# Nanobody variants against peptide-methionine (R)-S-oxide reductase

The nanobody covers a surface of peptide-methionine (R)-S-oxide reductase built mostly from loops, where charged side chains lie among aromatic rings and prolines. All structures and outcomes described here are computed predictions, not measurements.

Target sequence: MKFCCDYFLLFIVLTVKRFLMGSEATKTEQEPYKVEFSEQELRERLTPQQYRVTQEKGTERAFTGELVNNKKAGVYRCVVCGKELFLSDTKFDSGSGWPSFWDTPTDGTVRKITDTSHFMTRTEVTCADCGAHLGHVFDDGPRPTGQRYCINSASLKFDPSKGKHD

Starting nanobody: QVQLQESGGGLVQPGGSLRLSCAASGFTISDYNMYWVRQAPGEGREWVSVILAFNSKTYYADSVKGRFTIARDNVKNTLYLLMDSLKSDDTAVYYCAAGRPGQVDPDQFDHWGQGTQVTVSS

A model of the two together, with the target as the first chain:
């Protein structure tokens, strides 16, 4: 019963975000991202689903992402900028229907942004280098961190590095 | 034949130190998240520390942070737990265990050692 997003709240959030688009235009409390891409480049390079998730803060439907059941050793990179975001070491089966990780490789890999929209406080996570929306982090994860990064497959590209022994 | 064998336990006074070793054979420990788990008499298992396969990042239970250090020697295929400032609450059987990425529940871990007793008493 762990979900990245409640279905009911998903509908409300989408409606409210459309209404408040003008007020969300500025992120004045945050440092500029290291890497920026034009909207045209992103629309040409990303699939519609990748664009909706990473640029418009969309959430893919549960259990539909290609990486949900991926158990291969490797690196999960930002689909927009290629930054290493998660390692297979910390991936786990949360039962939520989205790829889940209990930690990032290093501090500062993602930015955490408090989202208090409507009736729920959630913590959005974005790629620290380019600002792509990835998903949310929750405090209901396993040891050792107690954290669950609930991440859209559409925000990730899996790099099947051979692990350490090759 | 896969085997994990702990050693280095014993009786120590409060404030003392011990180094536990866990020698692995039949598999390469650097391919696994390697754990120390302890069990005190009459209690359930308590995870103590883990070192990750991919990036060697280390994690500790709050009860041992700052006092215990996990390390591994890939040449000797051996996991260590350096325990400092021991307290009576640290008295337990200590096990090393190997879990693959994705195995977060101790009941899922692939390999377990026999355990080594650590007793802290004055």
């Amino acid at each position: 019963m762990k979900f990245c997003c409640d279905y009911f709240l998903l509908f409300i959030v989408l409606t409210v975000k459309r209404f408040l688009m003008g007020s969300e235009a500025t992120k004045t409390e945050q440092e500029p991202y290291k890497v920026e891409f034009s909207e045209q480049e992103l629309r040409e390079r990303l699939t519609p689903q990748q664009y909706r998730v990473t640029q418009e803060k969309g959430t893919e439907r549960a259990f539909t992402g290609e990486l949900v059941n991926n158990k291969k050793a490797g690196v999960y990179r930002c689909v927009v900028c290629g930054k290493e975001l998660f390692l297979s070491d910390t991936k786990f089966d949360s039962g939520s229907g989205w790829p889940s990780f209990w930690d990032t490789p290093t501090d500062g890999t993602v930015r955490k942004i408090t989202d208090t929209s409507h009736f729920m406080t959630r913590t959005e996570v974005t790629c620290a280098d380019c600002g792509a929306h990835l998903g949310h982090v929750f405090d209901d994860g396993p040891r050792p961190t107690g954290q669950r990064y609930c991440i859209n497959s559409a925000s990730l590209k899996f790099d099947p590095s051979k692990g350490k022994h090759d | 034949q896969v085997q994990l064998q702990e050693s280095g336990g014993g009786l120590v006074q409060p404030g003392g130190s011990l180094r536990l070793s866990c020698a692995a054979s039949g598999f390469t420990i650097s391919d696994y998240n390697m754990y120390w788990v302890r069990q005190a008499p009459g209690e359930g298992r308590e995870w103590v520390s883990v070192i990750l396969a991919f990036n060697s990042k280390t994690y500790y239970a709050d009860s041992v942070k700052g006092r215990f250090t996990i390390a591994r020697d890939n040449v000797k295929n051996t996991l260590y737990l350096l325990m400092d400032s021991l307290k009576s609450d640290d008295t337990a059987v200590y096990y090393c265990a190997a879990g693959r990425p994705g195995q977060v529940d101790p009941d899922q871990f692939d390999h377990w050692g026999q355990g080594t007793q650590v007793t802290v008493s004055s």

Numbering runs sequentially along each chain, without an antibody scheme. Of the nanobody's three binding loops, CDR1 meets target Asp89, CDR2 spreads over target Leu87, Asp89, Trp102 and Asp103, and CDR3 reaches target Lys91 and Phe92.

## 1. L52Y

Leu52 in CDR2 rests against target Asp89 and Trp102. What happens with tyrosine in its place?

Predicted binding is reduced, so the starting design stays. No reliable pose emerges, although the larger ring may simply fit poorly.

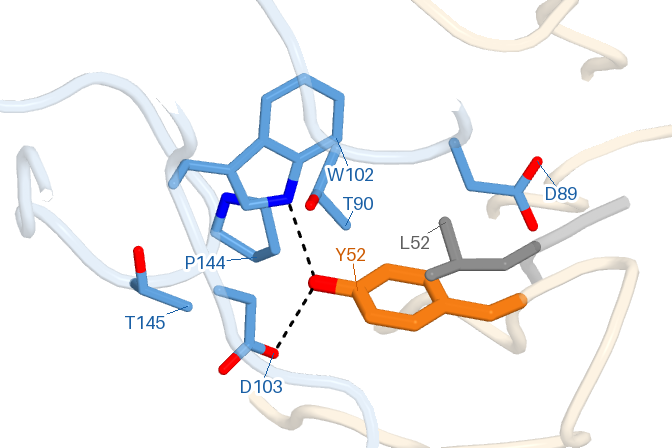
L52Y, with the old side chain gray, the new one orange, and target residues including Asp89 and Trp102 blue. Each close-up shows one of several predicted models, with close polar atoms joined by dashes; the text follows the consensus of the predictions, so the two can differ.

## 2. G102H

Gly102 in CDR3 shares a backbone-to-backbone hydrogen bond with target Lys91. What does adding a histidine side chain do?

Predicted binding is essentially unchanged, and glycine is kept. Histidine loses the bond but touches target Lys71, possibly an even trade.

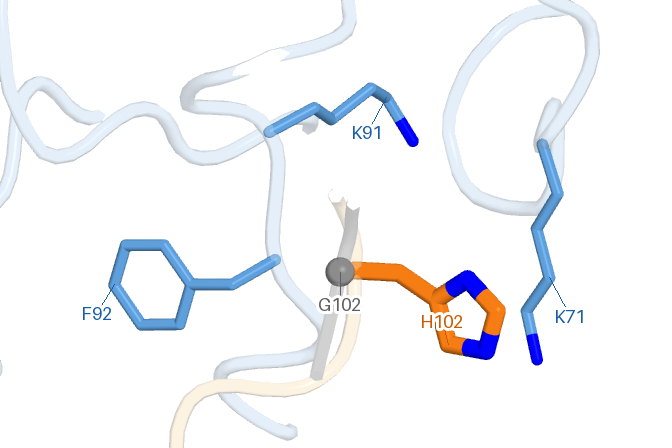
G102H beside target Lys71, Lys91 and Phe92.

## 3. S30R

Ser30 in CDR1 has no consistent contact with the target. How does a long, positive arginine fare?

The modelled interaction stays about the same, and serine remains. Arginine lies near target Lys164, whose like charge offers no attraction.

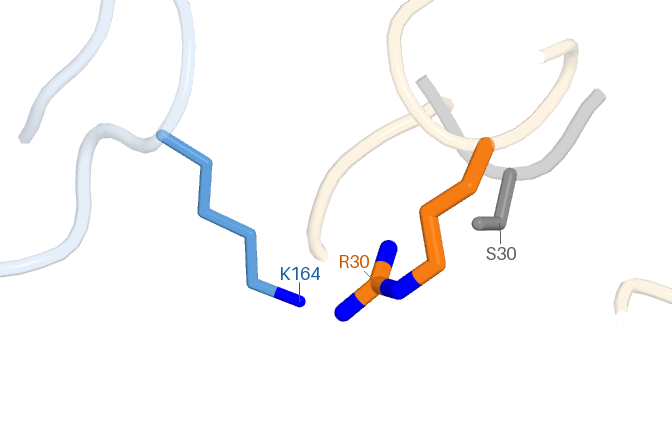
S30R near target Lys164.

## 4. K57W

Lys57 in CDR2 forms a salt bridge with target Asp103. What if it becomes tryptophan?

Predicted binding is greatly reduced, and lysine stays. The resulting pose is uncertain, but a neutral, bulky ring cannot form that salt bridge, a likely source of the loss.

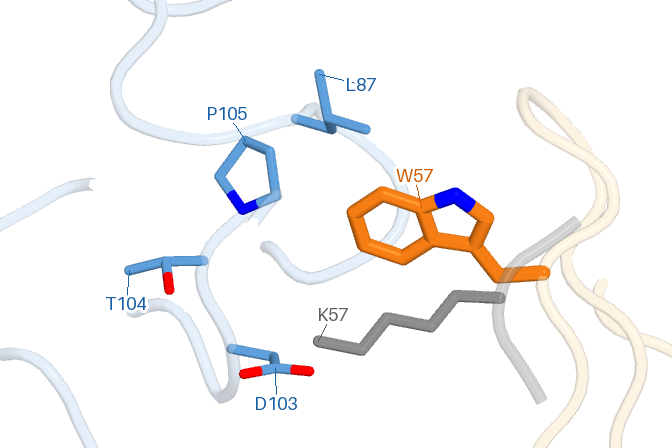
K57W with target Leu87, Asp103, Thr104 and Pro105.

## 5. N55R

Asn55 in CDR2 lies against target Leu87. What does arginine do here?

The modelled interaction gets much stronger, making this variant the best design so far. Arg55 keeps the Leu87 contact and adds a salt bridge with target Glu84, while its backbone hydrogen-bonds to target Asp89. Its length and charge probably let it use an acidic partner that asparagine misses.

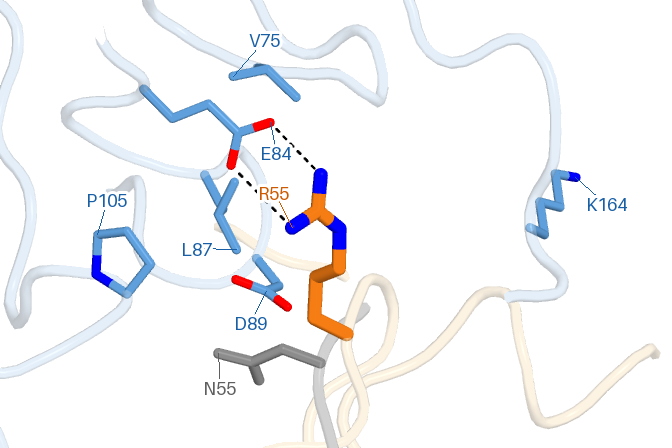
N55R with target Glu84, Leu87 and Asp89.

## 6. F54N

Phe54 in CDR2 touches target Gly74, Val75, Leu87, Asp89 and Ser161. What follows a change to small, polar asparagine?

The mutation is expected to hurt badly and is dropped. Asn54 retains only this position's backbone hydrogen bond to target Asp89, and binder Arg55 loses its own. The missing nonpolar packing is the likely cause.

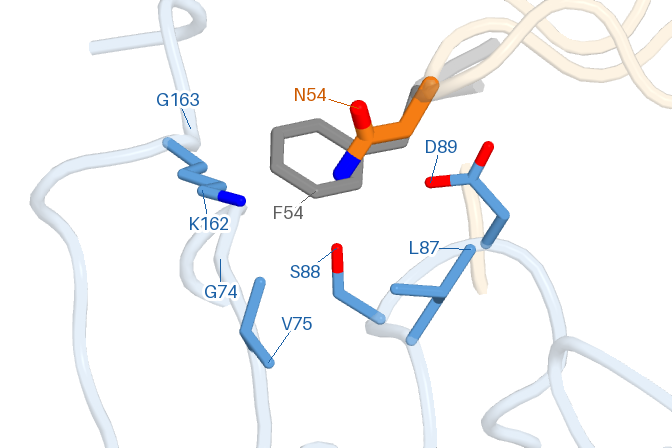
F54N with target Gly74, Val75, Leu87 and Asp89.

## 7. Y59N

Tyr59 in CDR2 contacts target Trp102, Asp103, Pro144 and Thr145, and hydrogen-bonds to Asp103. How does asparagine compare?

The modelled interaction gets far weaker, so tyrosine stays. There is no dependable pose to inspect, but asparagine may be too short and polar to cover the target's tryptophan and proline rings.

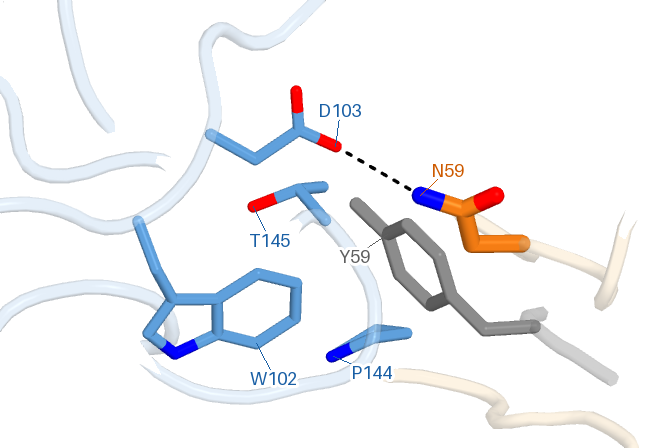
Y59N with target Trp102, Asp103, Pro144 and Thr145.

## 8. Y59V+V104I

Binder Tyr59 covers the patch around target Trp102, while Val104 in CDR3 meets target Phe92 and Pro142. What if they become valine and isoleucine, respectively?

Predicted binding is sharply reduced, and neither mutation is kept. The complex cannot be modelled with confidence. Valine may lack reach at position 59, but either change could be responsible.

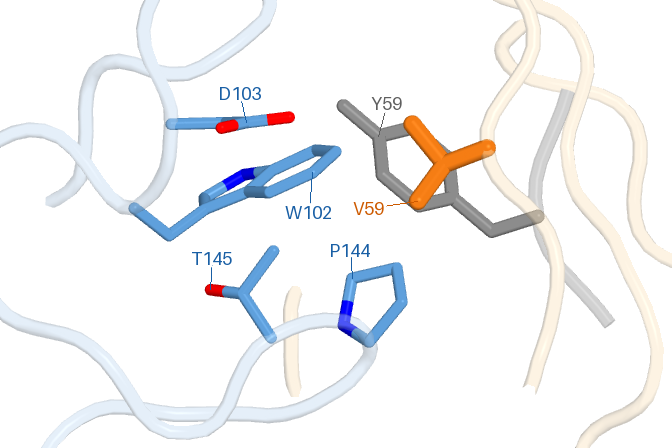
Y59V with target Trp102, Asp103, Pro144 and Thr145.

## 9. F54L+P101I

Binder Phe54 covers the patch around target Val75 and Leu87, and Pro101 in CDR3 touches target Asp89. How do leucine at 54 and isoleucine at 101 fare together?

Predicted binding is improved, and both join N55R in the best design so far. Leu54 contacts target Leu87, Asp89 and Lys162 and keeps its backbone bond to Asp89, though binder Arg55 loses that bond. Ile101 now meets target Ala73 and Ser88. The nonpolar surfaces may fit better, but neither mutation can be credited alone.

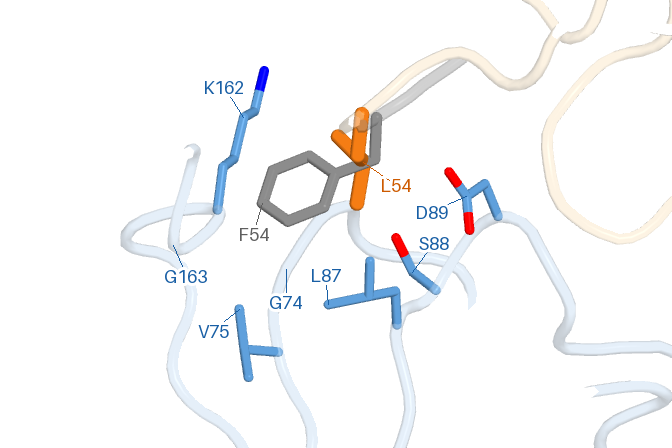
F54L with target Val75, Leu87, Asp89 and Lys162.

## 10. N33K+Y59L

Asn33 in CDR1 hydrogen-bonds to the backbone of target Asp89, and binder Tyr59 contacts target Trp102, Asp103 and Pro144. What comes of lysine at 33 with leucine at 59?

Predicted binding is roughly unchanged, and the pair is not adopted. Lys33 preserves the bond and leans on target Asp89. Leu59 loses target Asp103 but still covers Trp102 and Pro144, suggesting that nonpolar coverage matters more than tyrosine's hydrogen bond. Gains and losses could also cancel, since neighbouring contacts shift too.

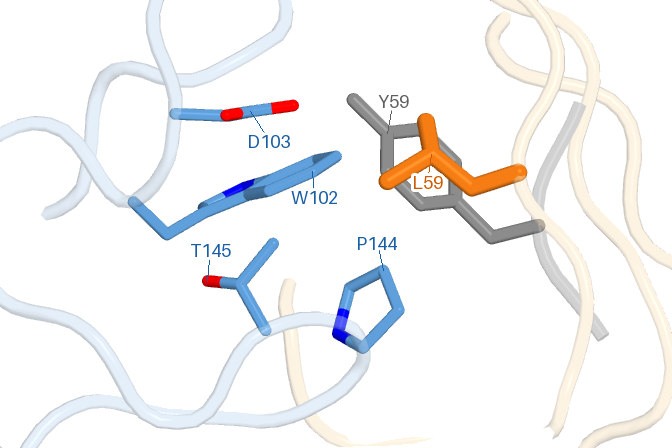
Y59L with target Trp102, Asp103 and Pro144.

## 11. L52Q

Binder Leu52 sits against target Asp89 and Trp102. What is the effect of polar glutamine?

The modelled interaction gets much weaker, and leucine stays. Gln52 touches target Asp89 but loses Trp102, and binder Lys57 loses a hydrogen bond to the backbone of target Thr104. An amide is probably a poor substitute for hydrocarbon beside the tryptophan.

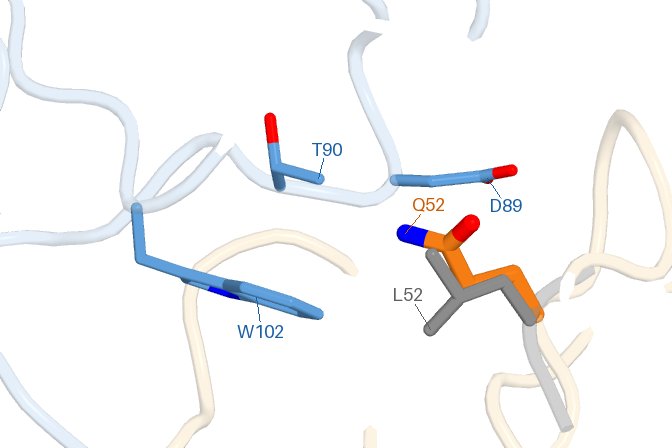
L52Q with target Asp89, Thr90 and Trp102.

## 12. N33R+G102L

Binder Asn33 and Gly102 hydrogen-bond to the target backbone at Asp89 and Lys91, respectively. What happens with arginine at 33 and leucine at 102?

The pair is expected to hurt considerably and is set aside. Arg33 keeps its bond, whereas Leu102 trades its bond for contact with target Lys71 and Phe92. Binder Val104 loses target Phe92 and Pro142, and binder Ile101 loses target Ser88. CDR3 may be displaced, though neither mutation is tested alone.

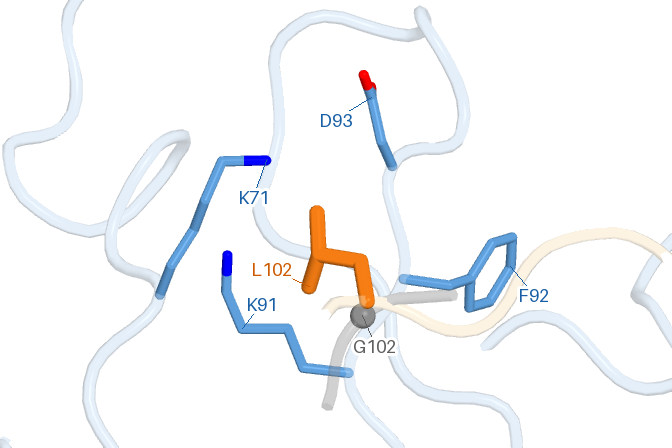
G102L with target Lys71, Lys91, Phe92 and Asp93.

## 13. R55K

Binder Arg55 pairs with target Glu84 and touches target Leu87 and Lys164. How does lysine, also positive, compare?

Predicted binding is greatly reduced, so arginine remains. Lys55 contacts target Leu87 and makes a backbone bond to Asp89, but the salt bridge disappears. Charge alone appears insufficient without arginine's longer reach and broad tip.

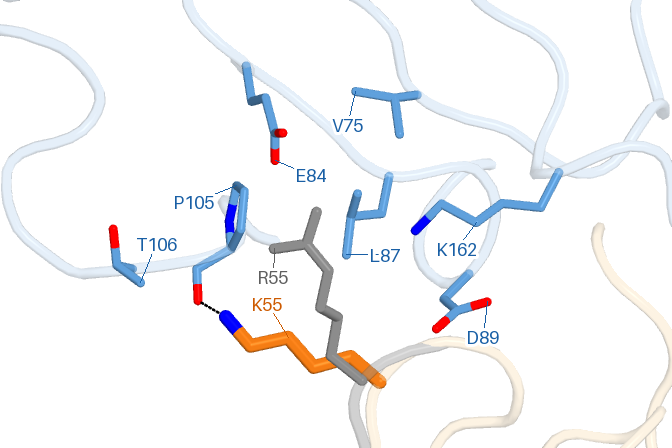
R55K with target Glu84, Leu87 and Asp89.

## 14. L52I

Binder Leu52 contacts target Asp89 and Trp102. What does its isomer, isoleucine, do?

The modelled interaction gets weaker, and leucine is retained. Ile52 touches the same residues, so the contacts do not explain the result. Branching nearer the backbone may alter the fit.

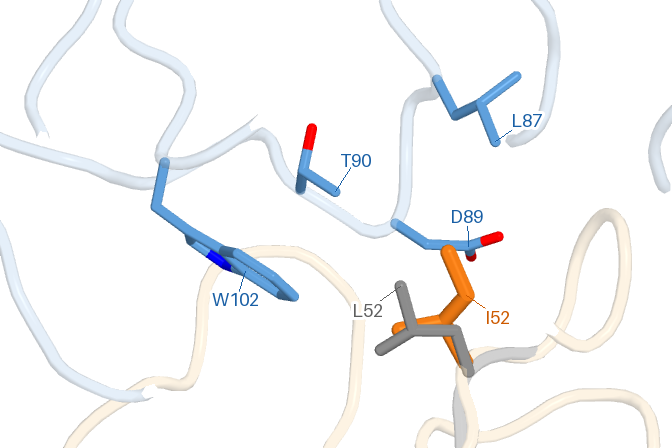
L52I with target Leu87, Asp89 and Trp102.

## 15. L52Y

Binder Leu52 still rests on target Asp89 and Trp102. How does tyrosine fare now that F54L+N55R+P101I is in place?

Predicted binding is much reduced, and leucine again stays. Tyr52 keeps both partners, adds target Thr90 and hydrogen-bonds to Trp102. Binder Val104 gains contact with that tryptophan, but binder Tyr59 loses it. The ring may win its contacts by crowding a neighbour.

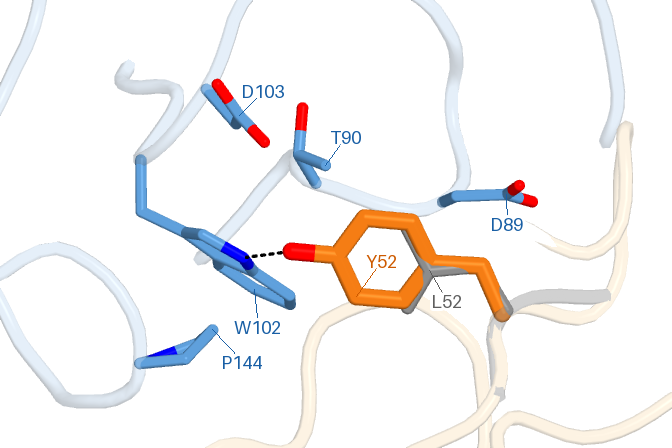
L52Y with target Asp89, Thr90, Trp102 and Pro144.

## 16. A53L

Ala53 in CDR2 only grazes target Asp89. What if it grows into leucine?

The mutation is expected to help and joins the best design so far. Leu53 settles against target Asp89, and binder Ile101 gains contact with target Lys71. The longer side chain probably fills unused space.

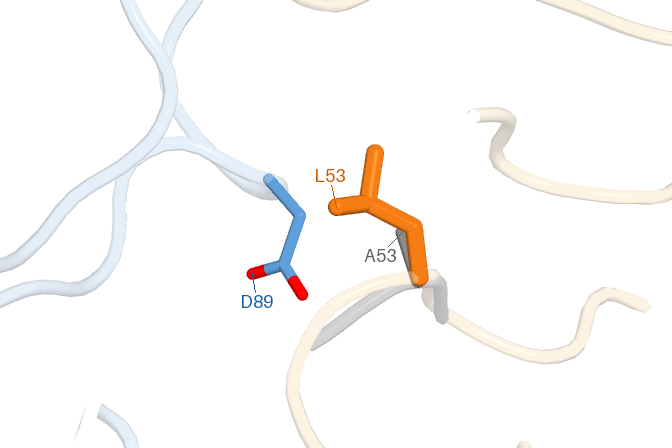
A53L beside target Asp89.

## 17. N33I

Binder Asn33 hydrogen-bonds to the backbone of target Asp89. What does nonpolar isoleucine do there?

The modelled interaction gets far weaker, so asparagine stays. Ile33 touches target Asp89, but its side chain cannot form the bond. That loss seems to outweigh new contacts made by binder Leu53 and Leu54.

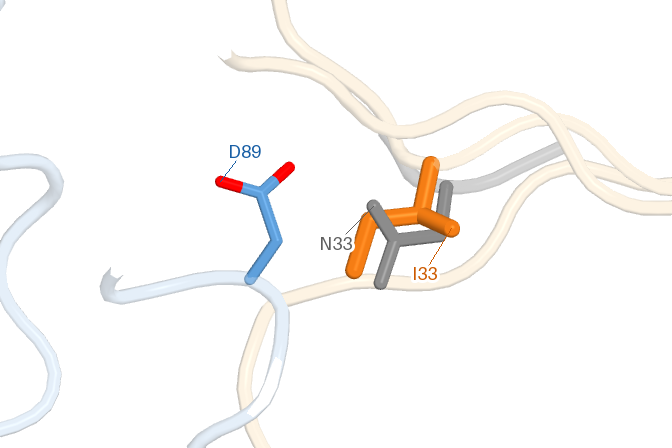
N33I beside target Asp89.

## 18. N33H

What if binder Asn33, bonded to the backbone of target Asp89, becomes histidine instead?

Predicted binding is reduced, and asparagine is kept. His33 preserves the bond and presses against target Asp89. Despite gains nearby, binder Leu53 loses contact with Asp89, and binder Lys57 loses its bond to target Thr104. The rigid ring may disturb CDR2.

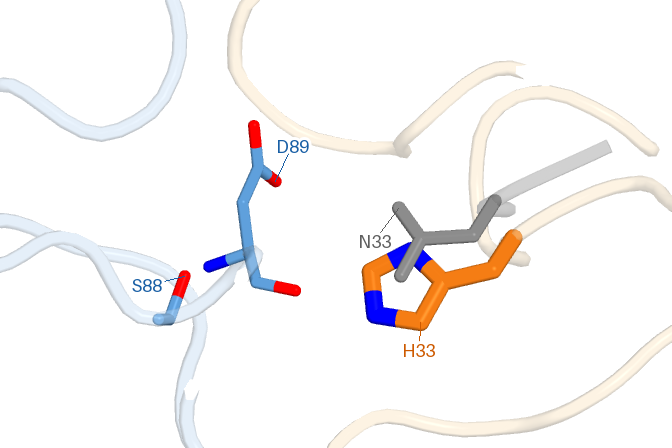
N33H beside target Ser88 and Asp89.

## The best design overall

The best design is variant 16, carrying A53L+F54L+N55R+P101I. Its predicted binding is greatly improved over the start, and its interface is modelled with confidence.

Final nanobody: QVQLQESGGGLVQPGGSLRLSCAASGFTISDYNMYWVRQAPGEGREWVSVILLLRSKTYYADSVKGRFTIARDNVKNTLYLLMDSLKSDDTAVYYCAAGRIGQVDPDQFDHWGQGTQVTVSS

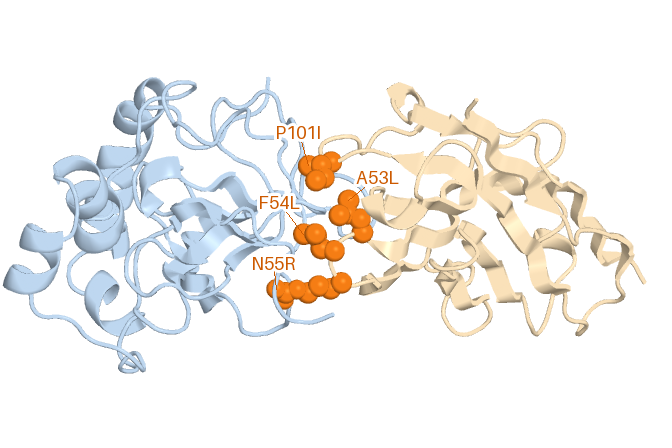
The final complex, with the target pale blue, the binder pale orange, and side chains that differ from the start as orange spheres.

## What this target wants from a binder

The predictions favor a CDR2 that combines nonpolar packing with two salt bridges: binder Arg55 to target Glu84, and binder Lys57 to target Asp103. They prefer leucine at 52 against target Trp102, leucine at 53 against target Asp89, and Leu54 together with Ile101. Binder position 59 appears to need enough nonpolar bulk to cover target Trp102 and Pro144, supplied by tyrosine or, alongside N33K, leucine.

At binder position 33, they favor a compact hydrogen-bond donor for the backbone of target Asp89. Binder Gly102 and Val104 hold target Lys91, Phe92 and Pro142, while framework Trp47, never varied, rests on target Arg143 and Pro144.

The predictions argue against asparagine at 54 or 59, lysine at 55, tryptophan at 57, isoleucine or histidine at 33, and a bulkier, polar or differently branched residue at 52. They tend to favor added contacts when the neighbouring ones stay in place.